Mutating a minibinder against a Pseudohalioglobus ricin B lectin domain-containing protein

Target sequence: MKQLTGLSVLFLGLSAQAVAVEFNKDALKSMQQEGHKIVAESQGGKQFKTPNGLCLDYAGKVLMVKSCKGSGSSQTWHFDDQGRLVASDGRCVAGANLANCGGGNNQKWEFDDQGRIAGSNGKCLQTQGNPAKSGAKVVAAGCSAAANQVWK

Starting binder sequence: SPSSDRAVHNFSDGTVIELEDRGDRVRIRINGKVFTYLRELRRELQSIVRSKASRAVRRHARKMLKKLPAQPDAPINNEQ

This is the structural model for those sequences.
Amino acid sequence: MKQLTGLSVLFLGLSAQAVAVEFNKDALKSMQQEGHKIVAESQGGKQFKTPNGLCLDYAGKVLMVKSCKGSGSSQTWHFDDQGRLVASDGRCVAGANLANCGGGNNQKWEFDDQGRIAGSNGKCLQTQGNPAKSGAKVVAAGCSAAANQVWK
Amino acid sequence: SPSSDRAVHNFSDGTVIELEDRGDRVRIRINGKVFTYLRELRRELQSIVRSKASRAVRRHARKMLKKLPAQPDAPINNEQ
Repeated sequence: MKQLTGLSVLFLGLSAQAVAVEFNKDALKSMQQEGHKIVAESQGGKQFKTPNGLCLDYAGKVLMVKSCKGSGSSQTWHFDDQGRLVASDGRCVAGANLANCGGGNNQKWEFDDQGRIAGSNGKCLQTQGNPAKSGAKVVAAGCSAAANQVWK
Repeated sequence: SPSSDRAVHNFSDGTVIELEDRGDRVRIRINGKVFTYLRELRRELQSIVRSKASRAVRRHARKMLKKLPAQPDAPINNEQ
């Protein structure tokens, strides 16, 4: 059984109220840090699939789609706490390429409710070709309802 | 003006947990709902742990529960 030692009496100025105020800030930072870790660990395995079953991948800094690997690390992606789309090697999607992660708007992405990987700059990740063939490049294009902007 | 430090945790099942240090105040939001009292937050986190939320969300909720103050009736912030 754990307790905060807040005692009465006799006093000590460690009332529950004082502990709760300090705890809120330190506890909040700890929760923020653990949440970042849990999200990163849980999303290090998401694959983004085209409607015809290819997976988002990369070679060098170039984004492409390839036949899906079972647990292939180059096809696993996650969003970090700044809304950046992070590759398996820790680089971020910047425009249509991988680059070192930074604060630019061309690195802000979300997976929206229409299945698009949508940038804050109004661009969406899109395969060249519709349907894409294995090896097709992925580019940033104005967001639309096109099937080659849909990921699962 | 006081600085603000906000973390947003987006989980694959659609759950969003926001944890914000607003200087002298803390704001905790789960799926858009802001919590005023620790008992409400604790109840919500316990519900999440027992739900069909993703394993990551349930794990985060469980770890948050362990970090909450022992006084479950207290407000999250002192009075305004």

All structures and effects reported here come from computational prediction, not from measurement.

For binding to the target, K67E+I76Y is predicted to be neutral. In the binder's second helix, E67 gives up the lysine's hydrogen bond to target S30 and rests on target A27 and M31, while loop residue Y76 reaches target F23. The pose shifts and binder K63 takes over the bond to S30, which may offset the loss. The starting sequence remains the working design, the best so far and the parent of the next mutant.

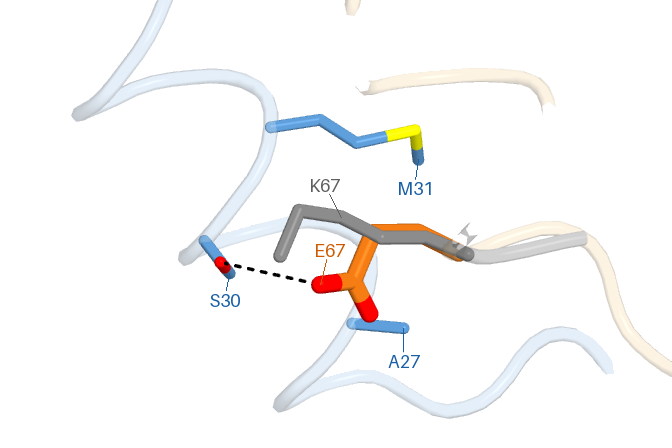
K67E beside target A27, S30 and M31, with the old side chain gray, the new one orange and target residues blue. Each close-up shows one of several predicted models, with close polar atoms joined by dashes; the text counts only contacts that most of the models share.

With P69A in place, the binder is predicted to match the working design. This loop position loses its contact with target F23, but in a shifted pose binder V26 meets target K25, perhaps compensating. The proline stays.

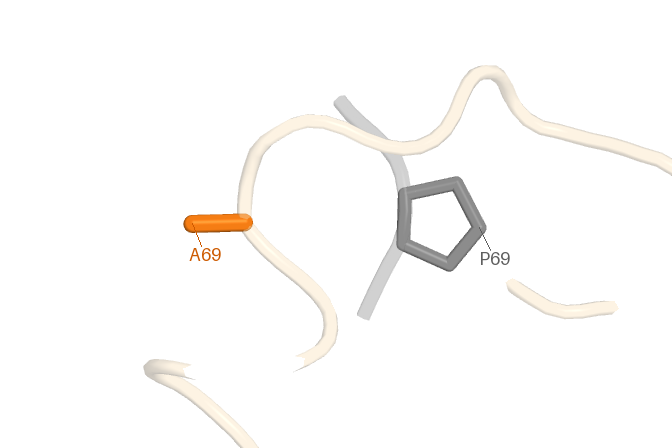
P69A, with no target residue close enough to be drawn.

Relative to the working design, F11S is expected to be strongly detrimental to binding. F11, on the binder's first strand, lies against target V39, and the mutant has no reliable pose. A small polar serine probably cannot replace the ring's hydrophobic packing, so F11 is retained.

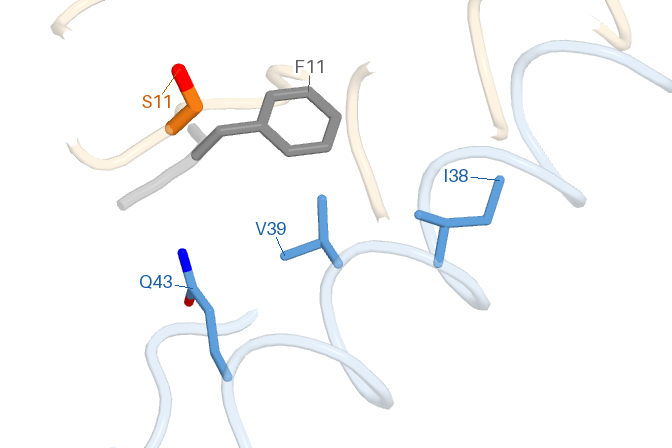
F11S with target I38, V39 and Q43.

Y37Q+K63Y is predicted to benefit binding. Binder position 37 makes no lasting target contact before or after. In the second helix, Y63 keeps the lysine's contact with target E34, adds packing against target M31, and takes over the hydrogen bond to target S30 from binder K67. The ring's wider coverage is a plausible cause, though the two mutations are not separated. Both enter the working design.

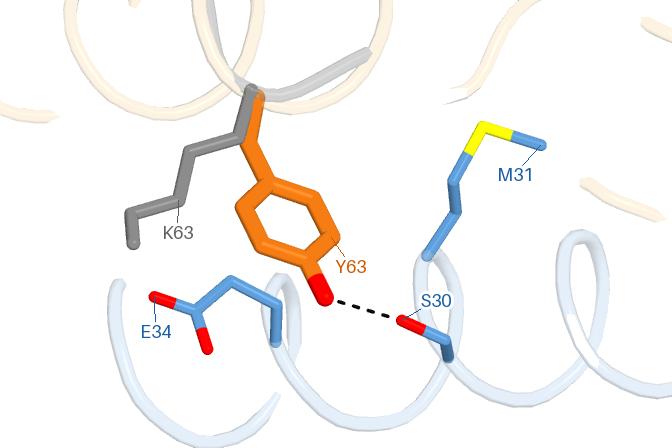
K63Y with target S30, M31 and E34.

With F11A+D21N, the modelled binder falls far short of the working design. No dependable pose emerges. Binder F11 had packed against target V39, and D21, on the second strand, against target L28. Given F11S, losing the ring could be enough, leaving the effect of D21N unknown. Neither is kept.

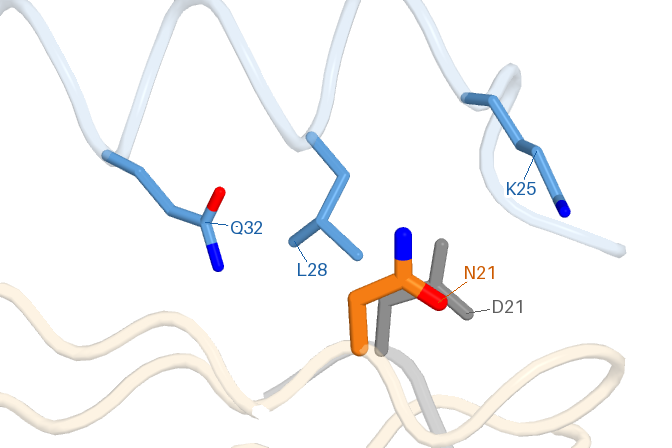
D21N with target K25, L28 and Q32.

H60D+M64V is likely to be very detrimental to predicted binding, and its pose is uncertain. In the binder's second helix, H60 had fitted against target G35 and I38, and M64 against target M31. Aspartate brings charge to a largely nonpolar patch, while valine is shorter and less suited to a helix. Either could be responsible, and both are dropped.

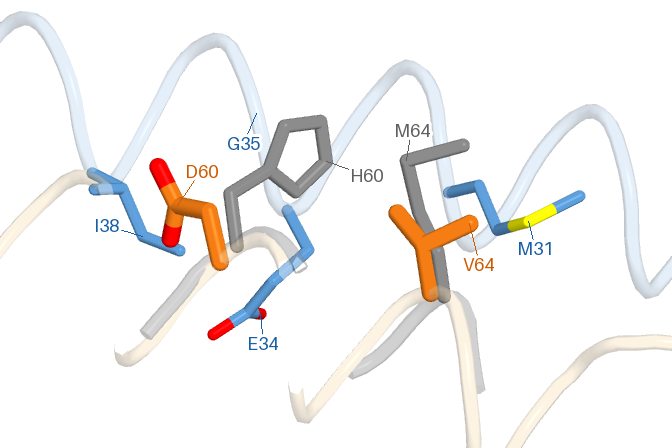
H60D and M64V with target M31, E34, G35 and I38.

For target binding, L19A is computed to be detrimental. This second-strand position keeps its backbone hydrogen bond to target Q32 but no longer packs against that residue or target M31. The leucine's nonpolar bulk seems to matter beyond the backbone bond, and it stays.

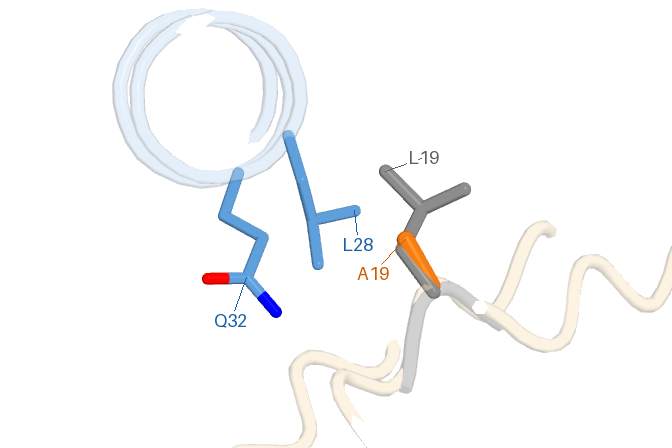
L19A with target L28 and Q32.

With R55Y+Q71N, the binder is predicted to outbind the working design. R55, in the second helix, had no persistent target contact, whereas Y55 lies against target F79 and E110 and hydrogen-bonds to the backbone of target F111. Loop residue N71 loses the glutamine's contact with target V21. The pose shifts, bringing binder S12 and S54 to target D81. The tyrosine's new foothold on the target's strands is the likelier cause, and both mutations are carried forward.

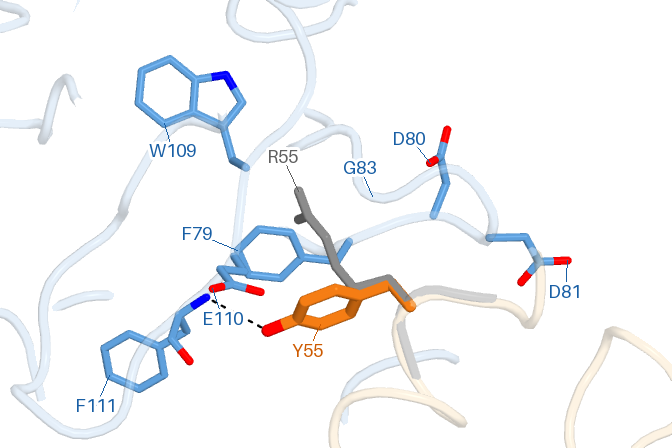
R55Y with target F79, D80, D81, G83, W109, E110 and F111.

Against the working design, V26G+Y63M is expected to be neutral for binding. On the binder's third strand, G26 only grazes target F23 and L28, where valine had packed. M63 keeps target M31 and E34 and adds target I38, while the hydrogen bond to target S30 passes back to binder K67. Gains and losses may cancel, and the working design is unchanged.

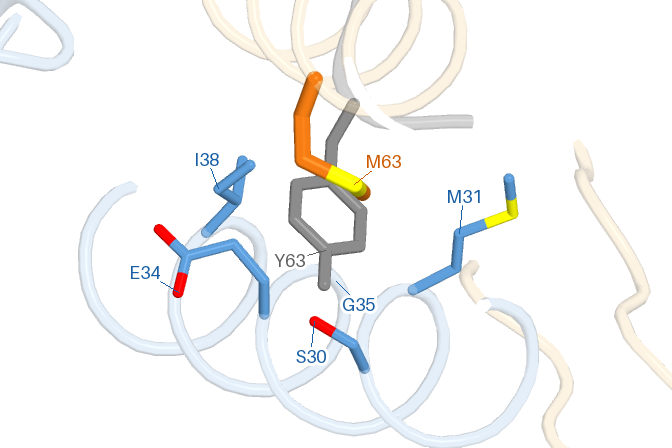
Y63M with target S30, M31, E34, G35 and I38.

The predicted effect of Y55L+Y63E on binding is detrimental. L55 touches target G83 and E110 but loses target F79 and cannot make the tyrosine's hydrogen bond to target F111. E63 loses target S30 and M31 and puts a negative charge beside target E34. Both changes look unfavorable, and neither is adopted.

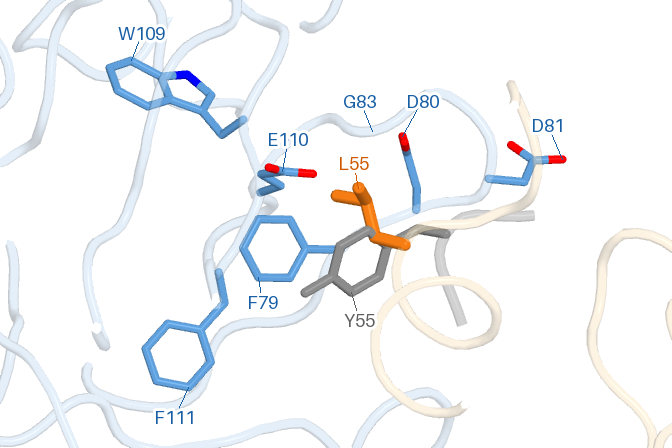
Y55L with target F79, D80, D81, G83, W109, E110 and F111.

With Y63K in place, the binder is expected to outbind the working design. The restored lysine gives up target S30 and M31, still touches target E34, and forms a salt bridge with target D113. Binder K66 also pairs with D113, and binder R59 trades its salt bridges for a hydrogen bond to the backbone of target F111. The original K63 did not reach D113, so the pose that arrived with R55Y+Q71N probably changed what suits this position. K63 is kept.

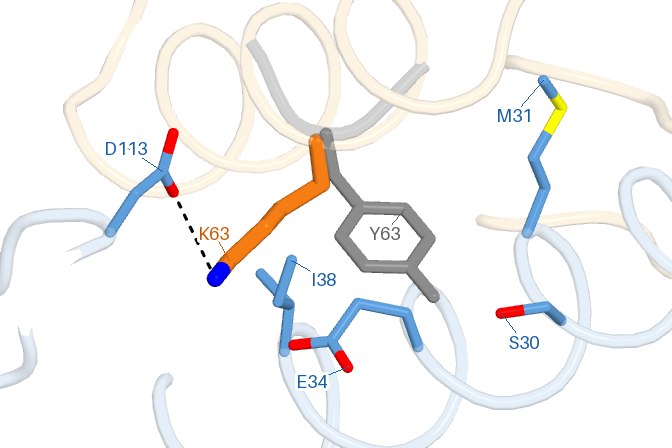
Y63K with target S30, M31, E34, I38 and D113.

R6G+R58K is likely beneficial for modelled binding. Binder loop position 6 only brushes the target near Q32 before and after, and in the second helix K58 loses the arginine's faint contact with target D81. Binder D5 and A7 also let go of the target. The contacts do not explain the gain, but both mutations join the working design.

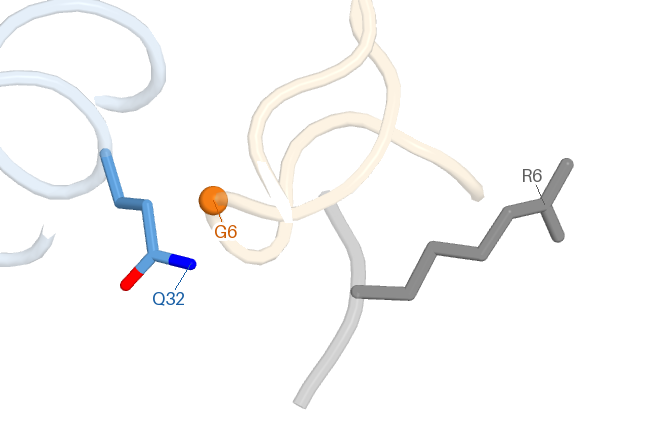
R6G with target Q32.

For binding to the target, H60Y is predicted to be detrimental. Y60 keeps target G35 and I38, adds target M31 and E34, and hydrogen-bonds to the M31 backbone. However, binder H9 loses its hydrogen bond to the backbone of target H36. The larger ring may crowd the target helix and disturb its neighbors, so H60 stays.

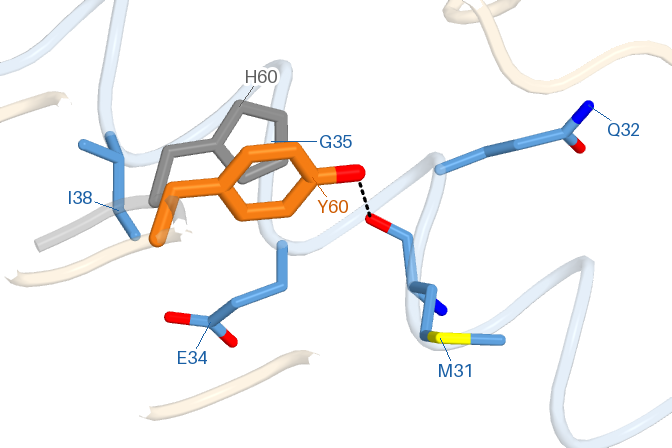
H60Y with target M31, Q32, E34, G35 and I38.

With M64F+K67F, the binder is computed to underperform the working design. F64 meets target M31 as methionine did, and F67 spreads over target F23, A27, L28 and M31 but forfeits the hydrogen bond to target S30. Farther away, binder S12 and Y55 lose their hydrogen bonds to target D81. Extra bulk at one end of the helix may unsettle the other, and the pair is discarded.

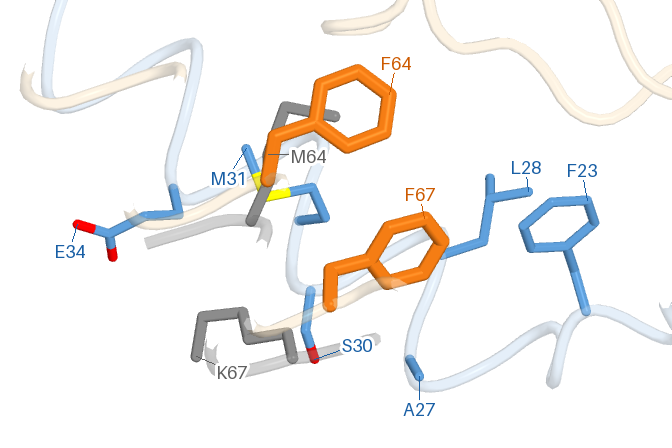
M64F and K67F with target F23, A27, L28, S30, M31 and E34.

Relative to the working design, Y55R+K67L is expected to be severely detrimental to binding. The mutant finds no convincing pose. It removes both the tyrosine lying on target F79, G83 and E110 and the lysine bonded to target S30. This mutant cannot apportion the loss between them, and neither mutation is kept.

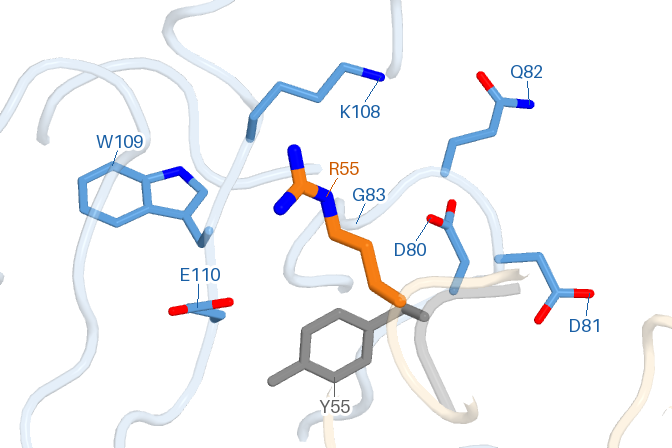
Y55R with target D80, D81, Q82, G83, K108, W109 and E110.

P69I is predicted to be highly detrimental to binding. The loop position loses target F23, binder L19 loses its backbone bond to target Q32, and binder K66 stops packing against target D113. P69A also lost F23 yet was neutral in the starting design, so that contact alone is a poor explanation. A branched side chain may reshape the loop in this background. P69 remains.

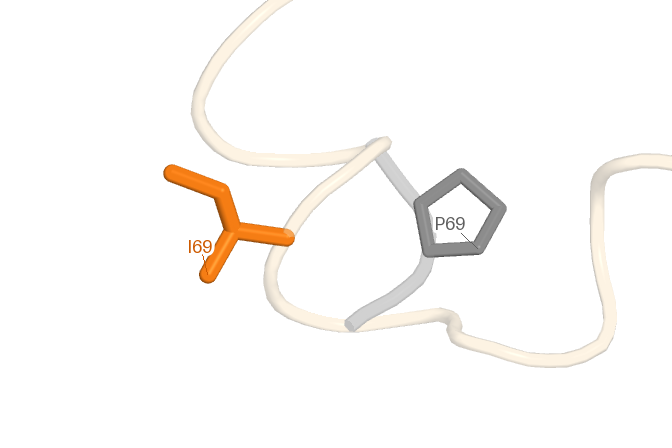
P69I, with no target residue near enough to appear.

With F11R+R62Y, predicted binding falls far below that of the working design, and the pose is unreliable. Charged arginine replaces the ring against target V39, while Y62, in the second helix, cannot make the former salt bridge to target E110. The result fits the other F11 replacements, so the cost of R62Y itself is unclear. Both are dropped.

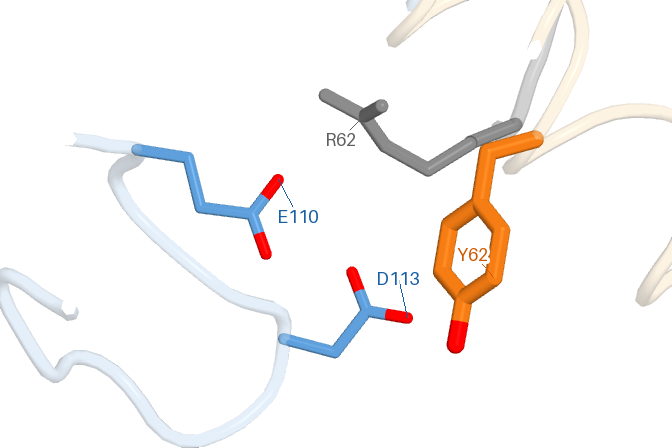
R62Y with target E110 and D113.

Y55R alone is likely to be strongly detrimental to computed binding. R55 holds no lasting target contact, giving up the packing on target F79, G83 and E110 and the hydrogen bonds to target D81 and F111. Binder S12, S54 and R59 lose contacts in the same area. This isolates Y55, which appears to anchor that whole patch, and it is retained.

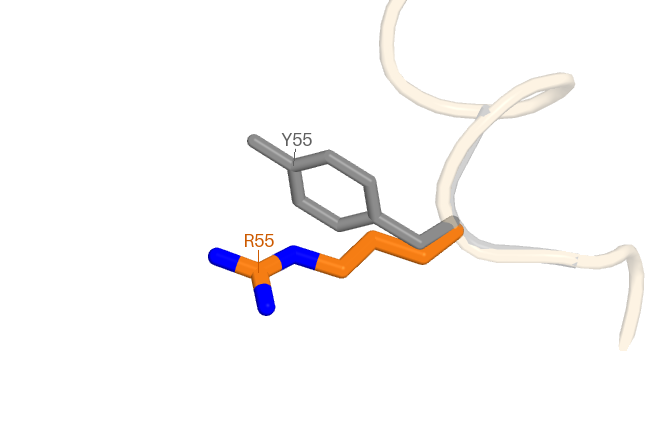
Y55R, with no target residue within drawing range.

For target binding, R59Y+K63M is predicted to be very detrimental. Y59 still packs against target I38 and F111 but lacks the arginine's bond to the F111 backbone. M63 exchanges the salt bridge to target D113 for contact with target M31 and I38, and the pose shifts. Methionine was tolerated here earlier, alongside V26G, so the loss may reflect R59Y, the missing salt bridge or both. Neither is kept.

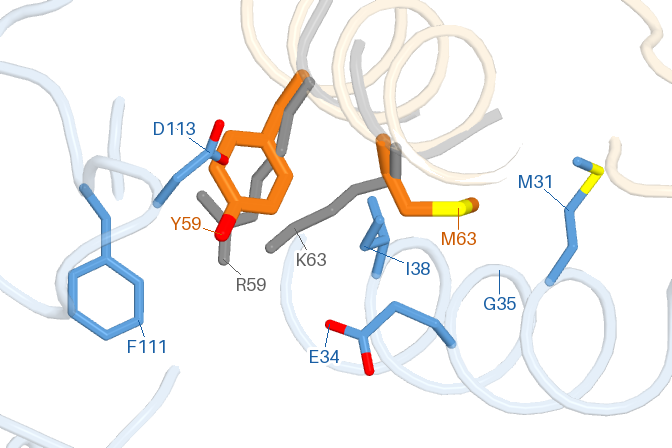
R59Y and K63M with target M31, E34, G35, I38, F111 and D113.

The best design overall carries R6G+Y37Q+R55Y+R58K+Q71N, with position 63 back at lysine. It has a confidently modelled interface and is predicted to bind far better than the starting design.

Final binder sequence: SPSSDGAVHNFSDGTVIELEDRGDRVRIRINGKVFTQLRELRRELQSIVRSKASYAVKRHARKMLKKLPANPDAPINNEQ

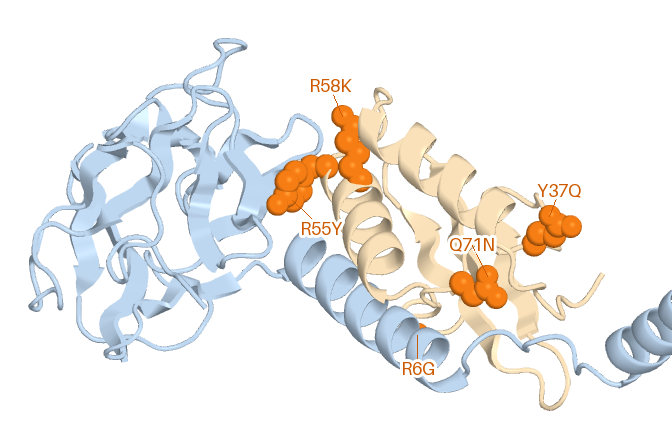
The final complex, with the target pale blue, the binder pale orange and side chains that differ from the start as orange spheres.

The predictions favor a binder that covers the target helix around M31 to V39 and also reaches the strands bearing F79 and F111. Along the helix, they favor binder F11 against target V39, a leucine-sized hydrophobe at binder 19 against target M31 and Q32, and a compact histidine at binder 60 over target G35 and I38. Binder M64 and K67 cover target M31 and S30, though neither was changed alone.

On the strands, the preference is for tyrosine at binder 55, combining ring packing with a hydrogen bond to the target backbone. With it in place, lysine at binder 63 is favored for pairing with target D113. Binder R62 and K66 also meet acidic target residues, and R59 bonds to target F111, although their separate contributions are untested.

The predictions argue against small or charged replacements for binder F11, trimming L19, arginine at 55, isoleucine at 69 and, less certainly, an acid at 63 beside target E34. Larger rings at binder 60, or at 64 and 67 together, add local contacts yet weaken predicted binding, possibly by disturbing hydrogen bonds elsewhere.